A tryptophan sits at the heart of the binding site on this alkylmercury lyase from a Caldilineaceae bacterium, on a helix flanked by other helices and an exposed strand edge. A 69-residue minibinder meets this surface with two helices, a short strand and their connecting loops.

Target: MKFTPDDPLIWSVRTFIYEHFVATTAAPTVLTIVDRFALTVDEATAVLTALHEQHALFLEAERPVIRIANPFSAVPTDFVTEVAGKRYWANCAWDSLGIIVATGARSASVYAHCTGDGQPLRVVVANGAVVDNGALAHVLVPFRHWYDDMVFT

Starting binder: MKLTDARLEFLFSLYEFSDSDFDSDFDFSDGSVHFRRPSVRPDDTDDSAYFTISELLDMLLAILDEFEQ

Backbone model:
Amino acid sequence: MKFTPDDPLIWSVRTFIYEHFVATTAAPTVLTIVDRFALTVDEATAVLTALHEQHALFLEAERPVIRIANPFSAVPTDFVTEVAGKRYWANCAWDSLGIIVATGARSASVYAHCTGDGQPLRVVVANGAVVDNGALAHVLVPFRHWYDDMVFT
Amino acid sequence: MKLTDARLEFLFSLYEFSDSDFDSDFDFSDGSVHFRRPSVRPDDTDDSAYFTISELLDMLLAILDEFEQ
Repeated sequence: MKFTPDDPLIWSVRTFIYEHFVATTAAPTVLTIVDRFALTVDEATAVLTALHEQHALFLEAERPVIRIANPFSAVPTDFVTEVAGKRYWANCAWDSLGIIVATGARSASVYAHCTGDGQPLRVVVANGAVVDNGALAHVLVPFRHWYDDMVFT
Repeated sequence: MKLTDARLEFLFSLYEFSDSDFDSDFDFSDGSVHFRRPSVRPDDTDDSAYFTISELLDMLLAILDEFEQ
């Protein structure tokens, strides 16, 4: 079954996936989507496959199981964002802060490690601002390209 | 929790971080942004940039603000 990119069902399921991550810290299963939207398993699988093909999320190989829906990871990672007592796995440093912004939190922590020596590193946001810990964000692409893609695409 | 349309658009935009303009060899889905202390340097890269964590947060807030307009 094929979907257009602007299909209302695709939008609704994508929205639900993100709301489910925010509420529970975990990806919904295909069965959760089946029950929520009154779909067949084949229909829910087709929606997840369409989202994957649109690069809206990443599934595990050969399975309708969500692996990544940026900024969230469905599996443990080296970046854990804690907001309001919930701990989210994030895919990178950018994503870990993105969770804080998306939730509107003014107080949060990211538990991570310094790339290079592997030592634990905690990022704290308090009163809407980063508490300086001396650490930097290391971006592996030119700043102009990276920033332009995030703001102007 | 229900997300506003702006926050949904913001979240969706994080996936679309792309290297297409520069034909970059980086795979952005593999977490190409890291935290690093200044005393621990990469061995030999010229293709990277450093920001303060505050600058990174400010960039993310600016992106959300674009969707809230």

The structures and all effects on binding are a model's predictions, plausible perhaps, but never measured. Each variant is compared with the reference, the best design so far, which at first is the starting binder. Substitutions are always in the binder and come in pairs, so an outcome belongs to both together.

## Variant 1

Problem: What does Y50H/L60F do, with a smaller ring in a loop and a new ring on the second helix?

Solution: It is predicted to be deleterious. H50 keeps the tyrosine's contacts with target L136 and H138. F60 still meets target W94, L97 and G98 and also reaches V101, while binder Y15 shifts from target H55 toward P71 and W94. The ring may crowd a space that leucine already fills.

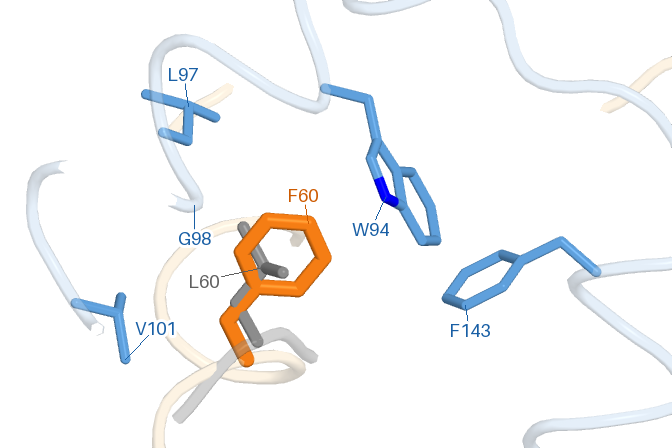
L60F beside target W94, L97, G98 and V101, with the old side chain gray, the new one orange and the target blue. Throughout, dashed lines are the polar contacts of just the one model drawn; a bond that most other predictions lack is treated as absent in the text.

## Variant 2

Problem: How does the binder fare with F10R/F26M, which removes aromatic rings from the first helix and the following loop?

Solution: The prediction is strongly deleterious. F10 lies against target G98, V101 and A102, whereas R10 finds no lasting partner. M26 moves from target V141 to P142 and F143. The likelier cause is the arginine, whose charge suits that nonpolar patch poorly.

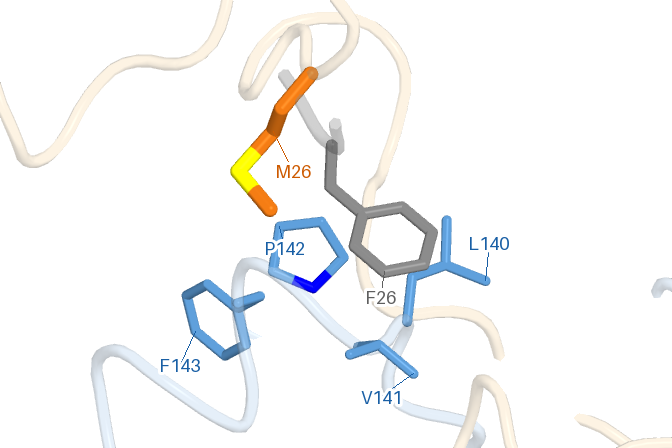
F26M with target L140, V141, P142 and F143.

## Variant 3

Problem: V40K/I53L charges a loop and reshapes a side chain on the second helix. What follows?

Solution: The pair is predicted to be neutral. K40 lets go of target G116 and D117. L53 keeps target V123, V130 and A135, trading L97 for L136 and A137, so this greasy pocket appears to accept either isomer.

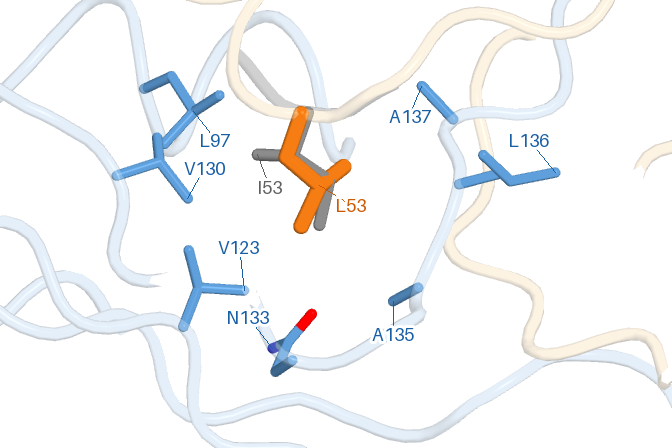
I53L among target L97, V123, V130, A135, L136 and A137.

## Variant 4

Problem: What about Y50L/L61H, which takes a ring from a loop and adds one to the second helix?

Solution: A neutral effect is predicted. L50 loses target L136 but keeps H138, and H61 touches target V101 as leucine does. Neither position seems to depend on its original side chain.

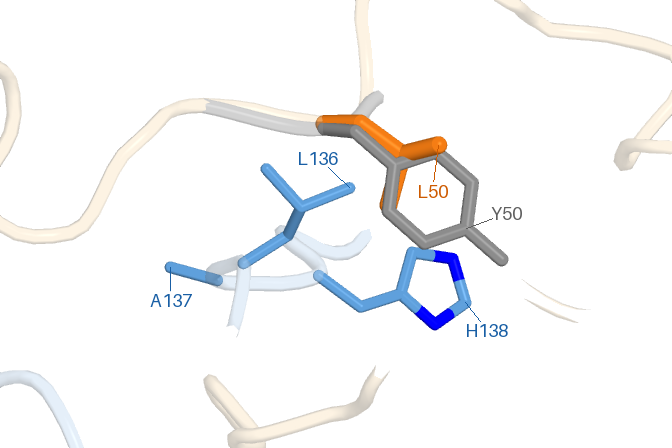
Y50L next to target L136, A137 and H138.

## Variant 5

Problem: Does moving a hydroxyl matter, as in F22Y/S32A, both in the loop before the strand?

Solution: The change is predicted to be neutral. Neither residue at 22 holds on to the target. S32 rests against target L140, while A32 makes a backbone hydrogen bond to it and touches F143. The serine hydroxyl looks dispensable.

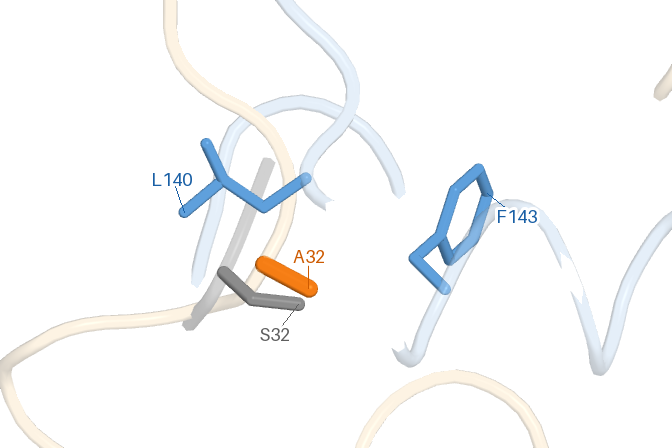
S32A near target L140 and F143.

## Variant 6

Problem: What comes of M1L/H34Y, at the N-terminus and in the strand?

Solution: This variant is predicted to be neutral. L1 keeps target V22 and adds T103. Y34 preserves the contact with target T115 and the backbone bond to H138, and extends to L140. Touching more of the target does not guarantee a better design.

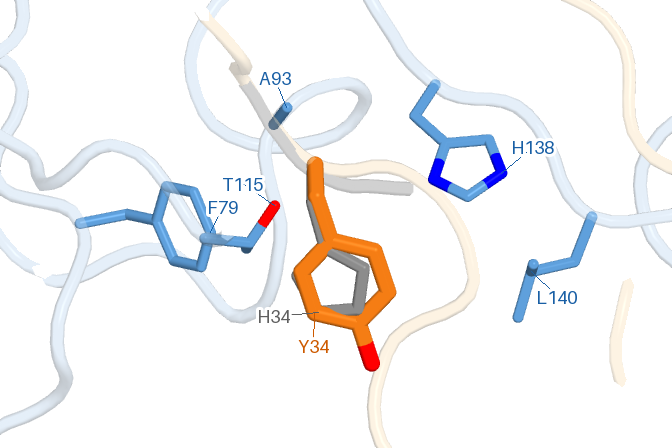
H34Y with target T115, H138 and L140.

## Variant 7

Problem: How does L3Y/T52S fare, enlarging a side chain before the first helix and trimming one before the second?

Solution: It is predicted to be deleterious. L3 nestles against target Y18, E19 and V22, with a hydrogen bond involving the backbone to E19; Y3 retains only V22. Residue 52 just grazes target L136 either way, so a poorly fitting tyrosine is the more plausible cause.

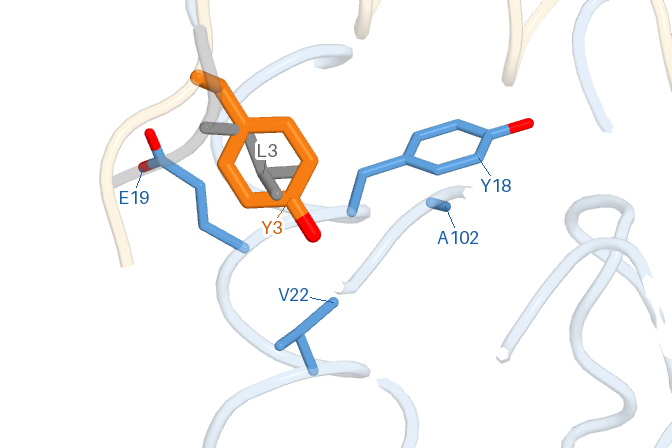
L3Y beside target Y18, E19 and V22.

## Variant 8

Problem: L11Y/R37S puts a ring on the first helix and shortens a strand residue. What is the effect?

Solution: The predicted effect is deleterious. Y11 keeps target Y18, P71 and A102 and adds F72. S37 hydrogen-bonds to target D117 but gives up arginine's packing against C114 and L121 and its bond to the P120 backbone. Either lost reach at 37 or crowding at 11 could be responsible.

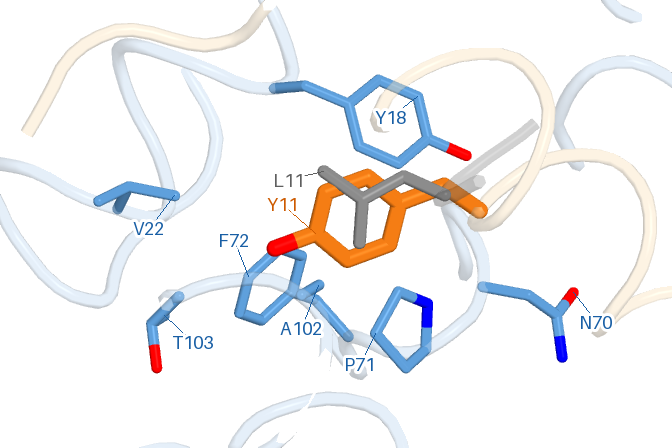
L11Y among target Y18, P71, F72 and A102.

## Variant 9

Problem: What happens when S48V/F51W adds bulk to the loop leading into the second helix?

Solution: The outcome is predicted to be neutral. V48 still touches target H138 but loses serine's hydrogen bond to it and the contact with L140. W51 keeps the backbone bond to target A137 and the packing against V139 and F143, adding R144. There is apparently room for the larger ring.

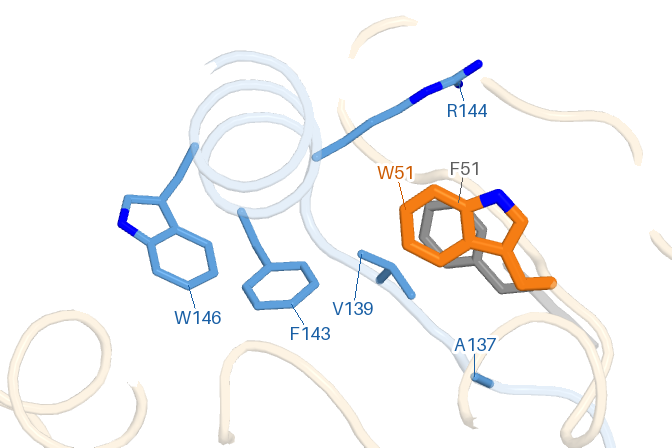
F51W with target A137, V139, F143 and R144.

## Variant 10

Problem: What does L8S/R36Q do, placing uncharged polar residues on the first helix and the strand?

Solution: It is predicted to be neutral. S8 only brushes target W11 and T15, where leucine rests firmly on T15. Q36 loses arginine's contact with target T115 and hydrogen bond to H138, but the backbone bond to L136 survives. That main-chain pairing may be what counts most here.

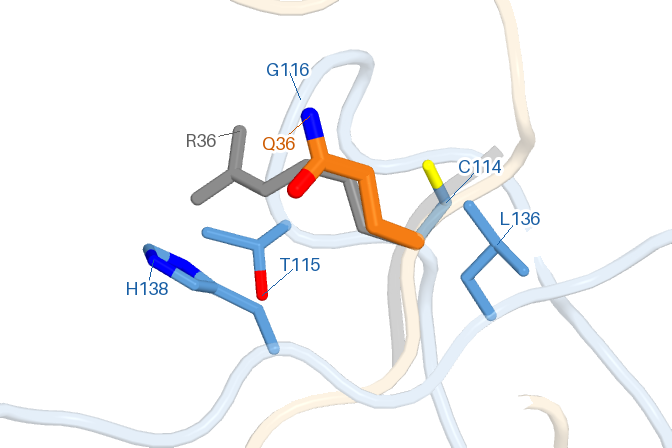
R36Q near target T115, L136 and H138.

## Variant 11

Problem: What follows from F22A/L60P, with alanine in a loop and proline in the second helix?

Solution: A deleterious effect is predicted. Position 22 remains without a stable partner. P60 keeps target W94 and gains V101 but leaves L97 and G98, and binder I63 also loses W94. Proline cannot donate a helical hydrogen bond and probably disturbs this face of the helix.

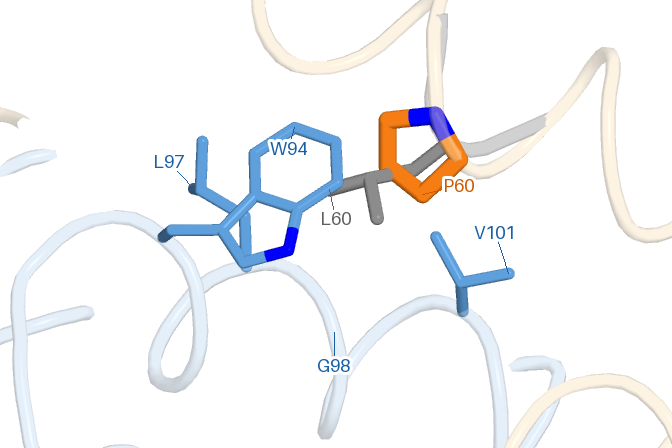
L60P with target W94, L97, G98 and V101.

## Variant 12

Problem: How do the beta-branched residues of L11I/G31V fare in the first helix and just before the strand?

Solution: They are predicted to be neutral. I11 reproduces leucine's contacts with target Y18, P71 and A102. G31 skims target N91 and C92, while V31 settles against F79 and C92, a snugger fit that brings no evident gain.

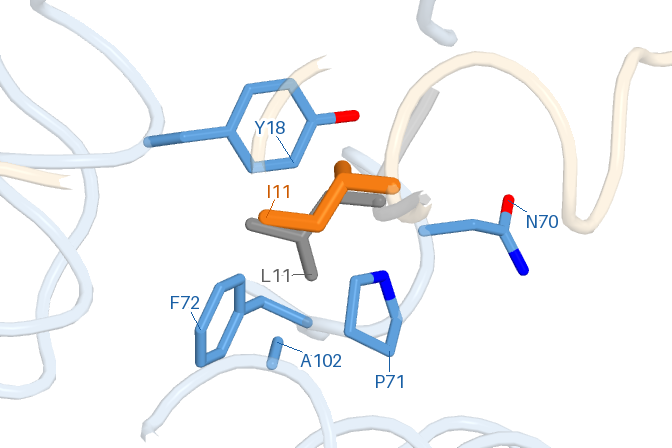
L11I among target Y18, P71 and A102.

## Variant 13

Problem: L8V/P38K shortens a side chain on the first helix and replaces the proline after the strand. What results?

Solution: The pair is predicted to be beneficial and becomes the reference. V8 keeps target T15. K38 retains proline's packing against target G134 and L136 and adds a backbone hydrogen bond to G134. Lysine has the amide hydrogen that proline lacks, so it plausibly extends the strand pairing. Binder E9 and F12 also gain contacts with target W11 and R14, but these appear in the neutral L8S/R36Q too.

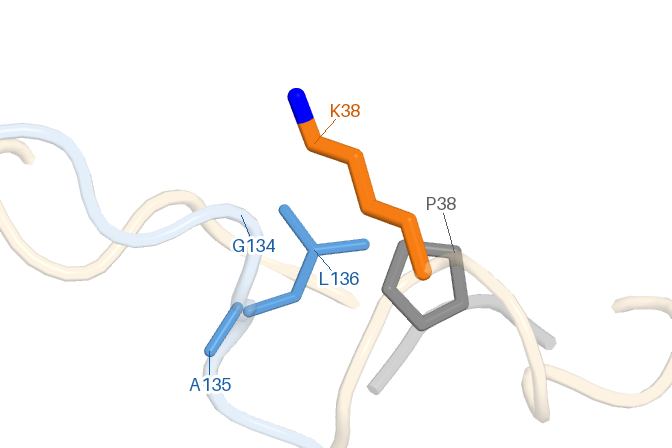
P38K alongside target G134, A135 and L136.

## Variant 14

Problem: What does R36M/A49Q do, removing a charge from the strand and adding an amide to a loop?

Solution: It is predicted to be beneficial, and both substitutions join V8 and K38 in the reference. Binder R36, which now bonds to target T115 and touches G116, gives way to a methionine lying against C114; the backbone bond to L136 stays. Q49 keeps alanine's backbone pairing with target V139 and adds a side-chain bond to that backbone. Either the nonpolar contact or the extra bond could explain the gain.

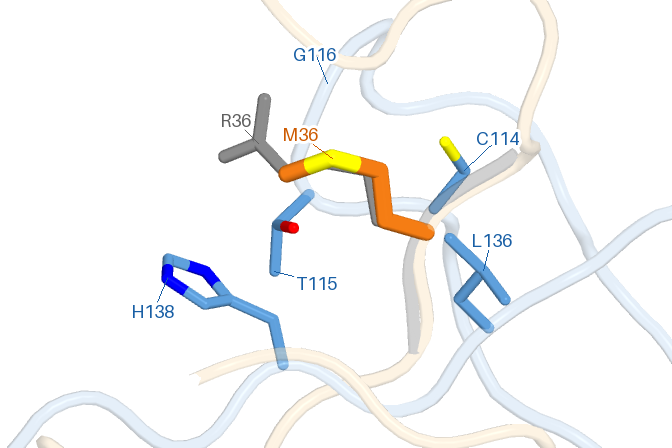
R36M with target C114, T115, G116 and L136.

## Variant 15

Problem: What about H34A/L64Q, which trims a strand residue and makes the end of the second helix more polar?

Solution: The prediction is deleterious. A34 keeps target T115 and the backbone bond to H138 but loses L140, which histidine reaches in this reference. Q64 still touches target V101 and adds a bond to its backbone. That bond may not make up for losing a ring at 34 and a greasy side chain at 64.

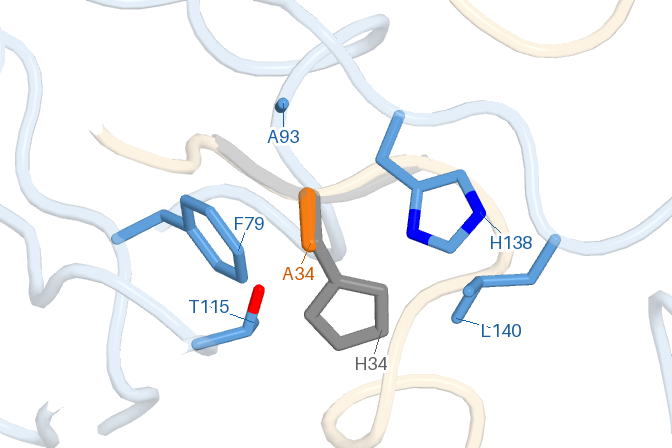
H34A near target T115, H138 and L140.

## Variant 16

Problem: How does F17M/L60M fare, with a flexible methionine on each helix?

Solution: It is predicted to be deleterious. F17 lies against target W94 and M150, whereas M17 only grazes M150. M60 keeps target W94, L97 and G98 and adds V101. Losing the ring beside the tryptophan is a likely cost, and methionine may also fit less well at 60.

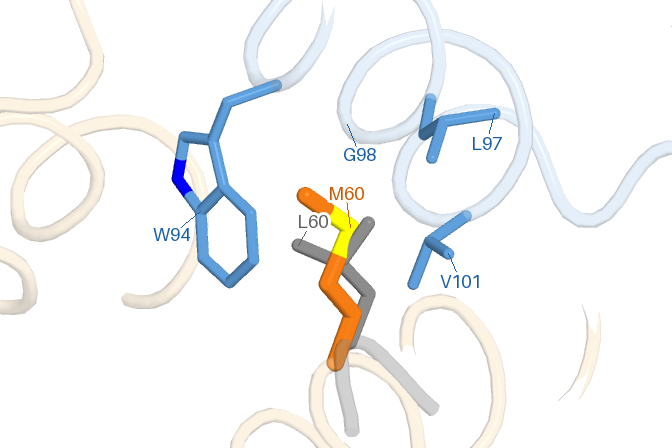
L60M beside target W94, L97, G98 and V101.

## Variant 17

Problem: What comes of S18Q/L60T, lengthening a polar residue on the first helix and introducing one on the second?

Solution: This variant is predicted to be deleterious. Q18 loses serine's hydrogen bond to target N70 and merely brushes W94 and W146. T60 hydrogen-bonds to target W94 and touches V101 but abandons L97 and G98. A small polar residue probably fills this nonpolar space poorly.

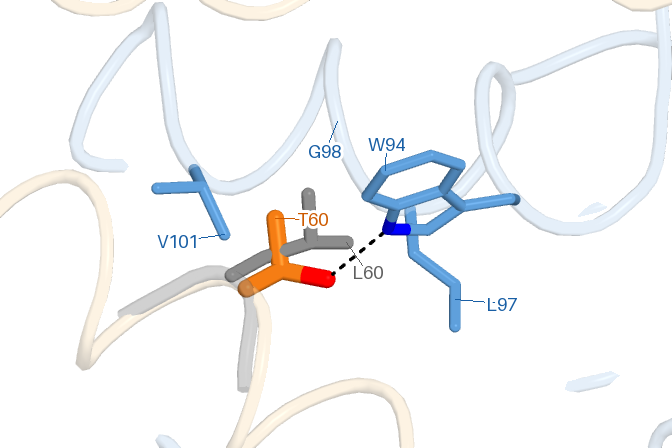
L60T with target W94, L97, G98 and V101.

## Variant 18

Problem: I53D/L60I places an acid and a leucine isomer on the second helix. What is the effect?

Solution: A deleterious outcome is predicted. D53 stays among target V123, V130 and A135 but loses L97 and L136, and a carboxylate in such greasy surroundings is likely costly. I60 keeps target W94, L97 and G98 and adds V101, so its contacts reveal no clear fault.

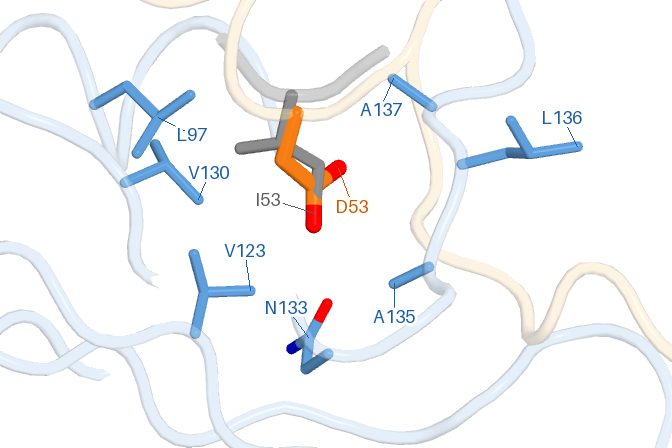
I53D among target L97, V123, V130, A135 and L136.

## Variant 19

Problem: What happens when R7Y/F12Y puts tyrosines on the first helix?

Solution: The pair is predicted to be strongly deleterious. Y7 touches target A102, as arginine does. F12 is cradled by target W11, R14, T15 and Y18, but Y12 keeps only the packing against R14 and loses the hydrogen bond to it. The added hydroxyl may push the ring out of its seat.

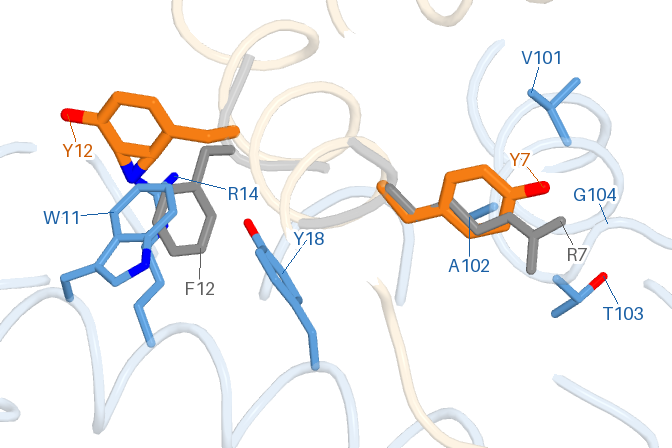
F12Y and R7Y with target W11, R14, Y18 and A102.

## What the target asks of a binder

The best design overall comes from variant 14 and carries L8V/R36M/P38K/A49Q.

Final binder: MKLTDARVEFLFSLYEFSDSDFDSDFDFSDGSVHFMRKSVRPDDTDDSQYFTISELLDMLLAILDEFEQ

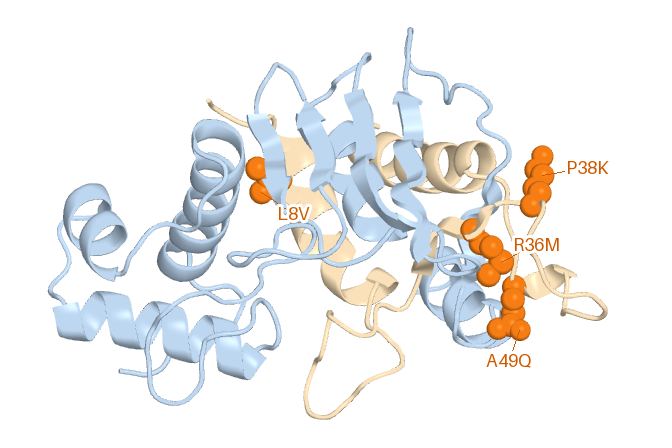
The final complex, with the target pale blue, the binder pale orange and the side chains that differ from the start as orange spheres.

The predictions favor nonpolar cover around target W94, L97, G98 and V101, supplied by binder F10, F17, L56 and L60. Every variant replacing L60 is predicted to be deleterious, although each carries a second substitution. Position 53 suits isoleucine or leucine in the pocket by target V123 and V130. Toward the N-terminus, the favored residues are leucine at 3, leucine or isoleucine at 11, and phenylalanine at 12, all against target Y18.

They also favor backbone pairing along target G134 to L140, made by binder residues 32 to 38 and 49 to 51. Both predicted gains include changes here: an amide hydrogen at 38, and nonpolar methionine at 36 together with glutamine at 49. A ring at 34 and the long R37, which forms a salt bridge with target D117 in the final model, appear worth keeping.

The choices to avoid, as far as paired substitutions can tell, are charge at 10 or 53, tyrosine at 3 or 12, and proline or a small polar residue at 60.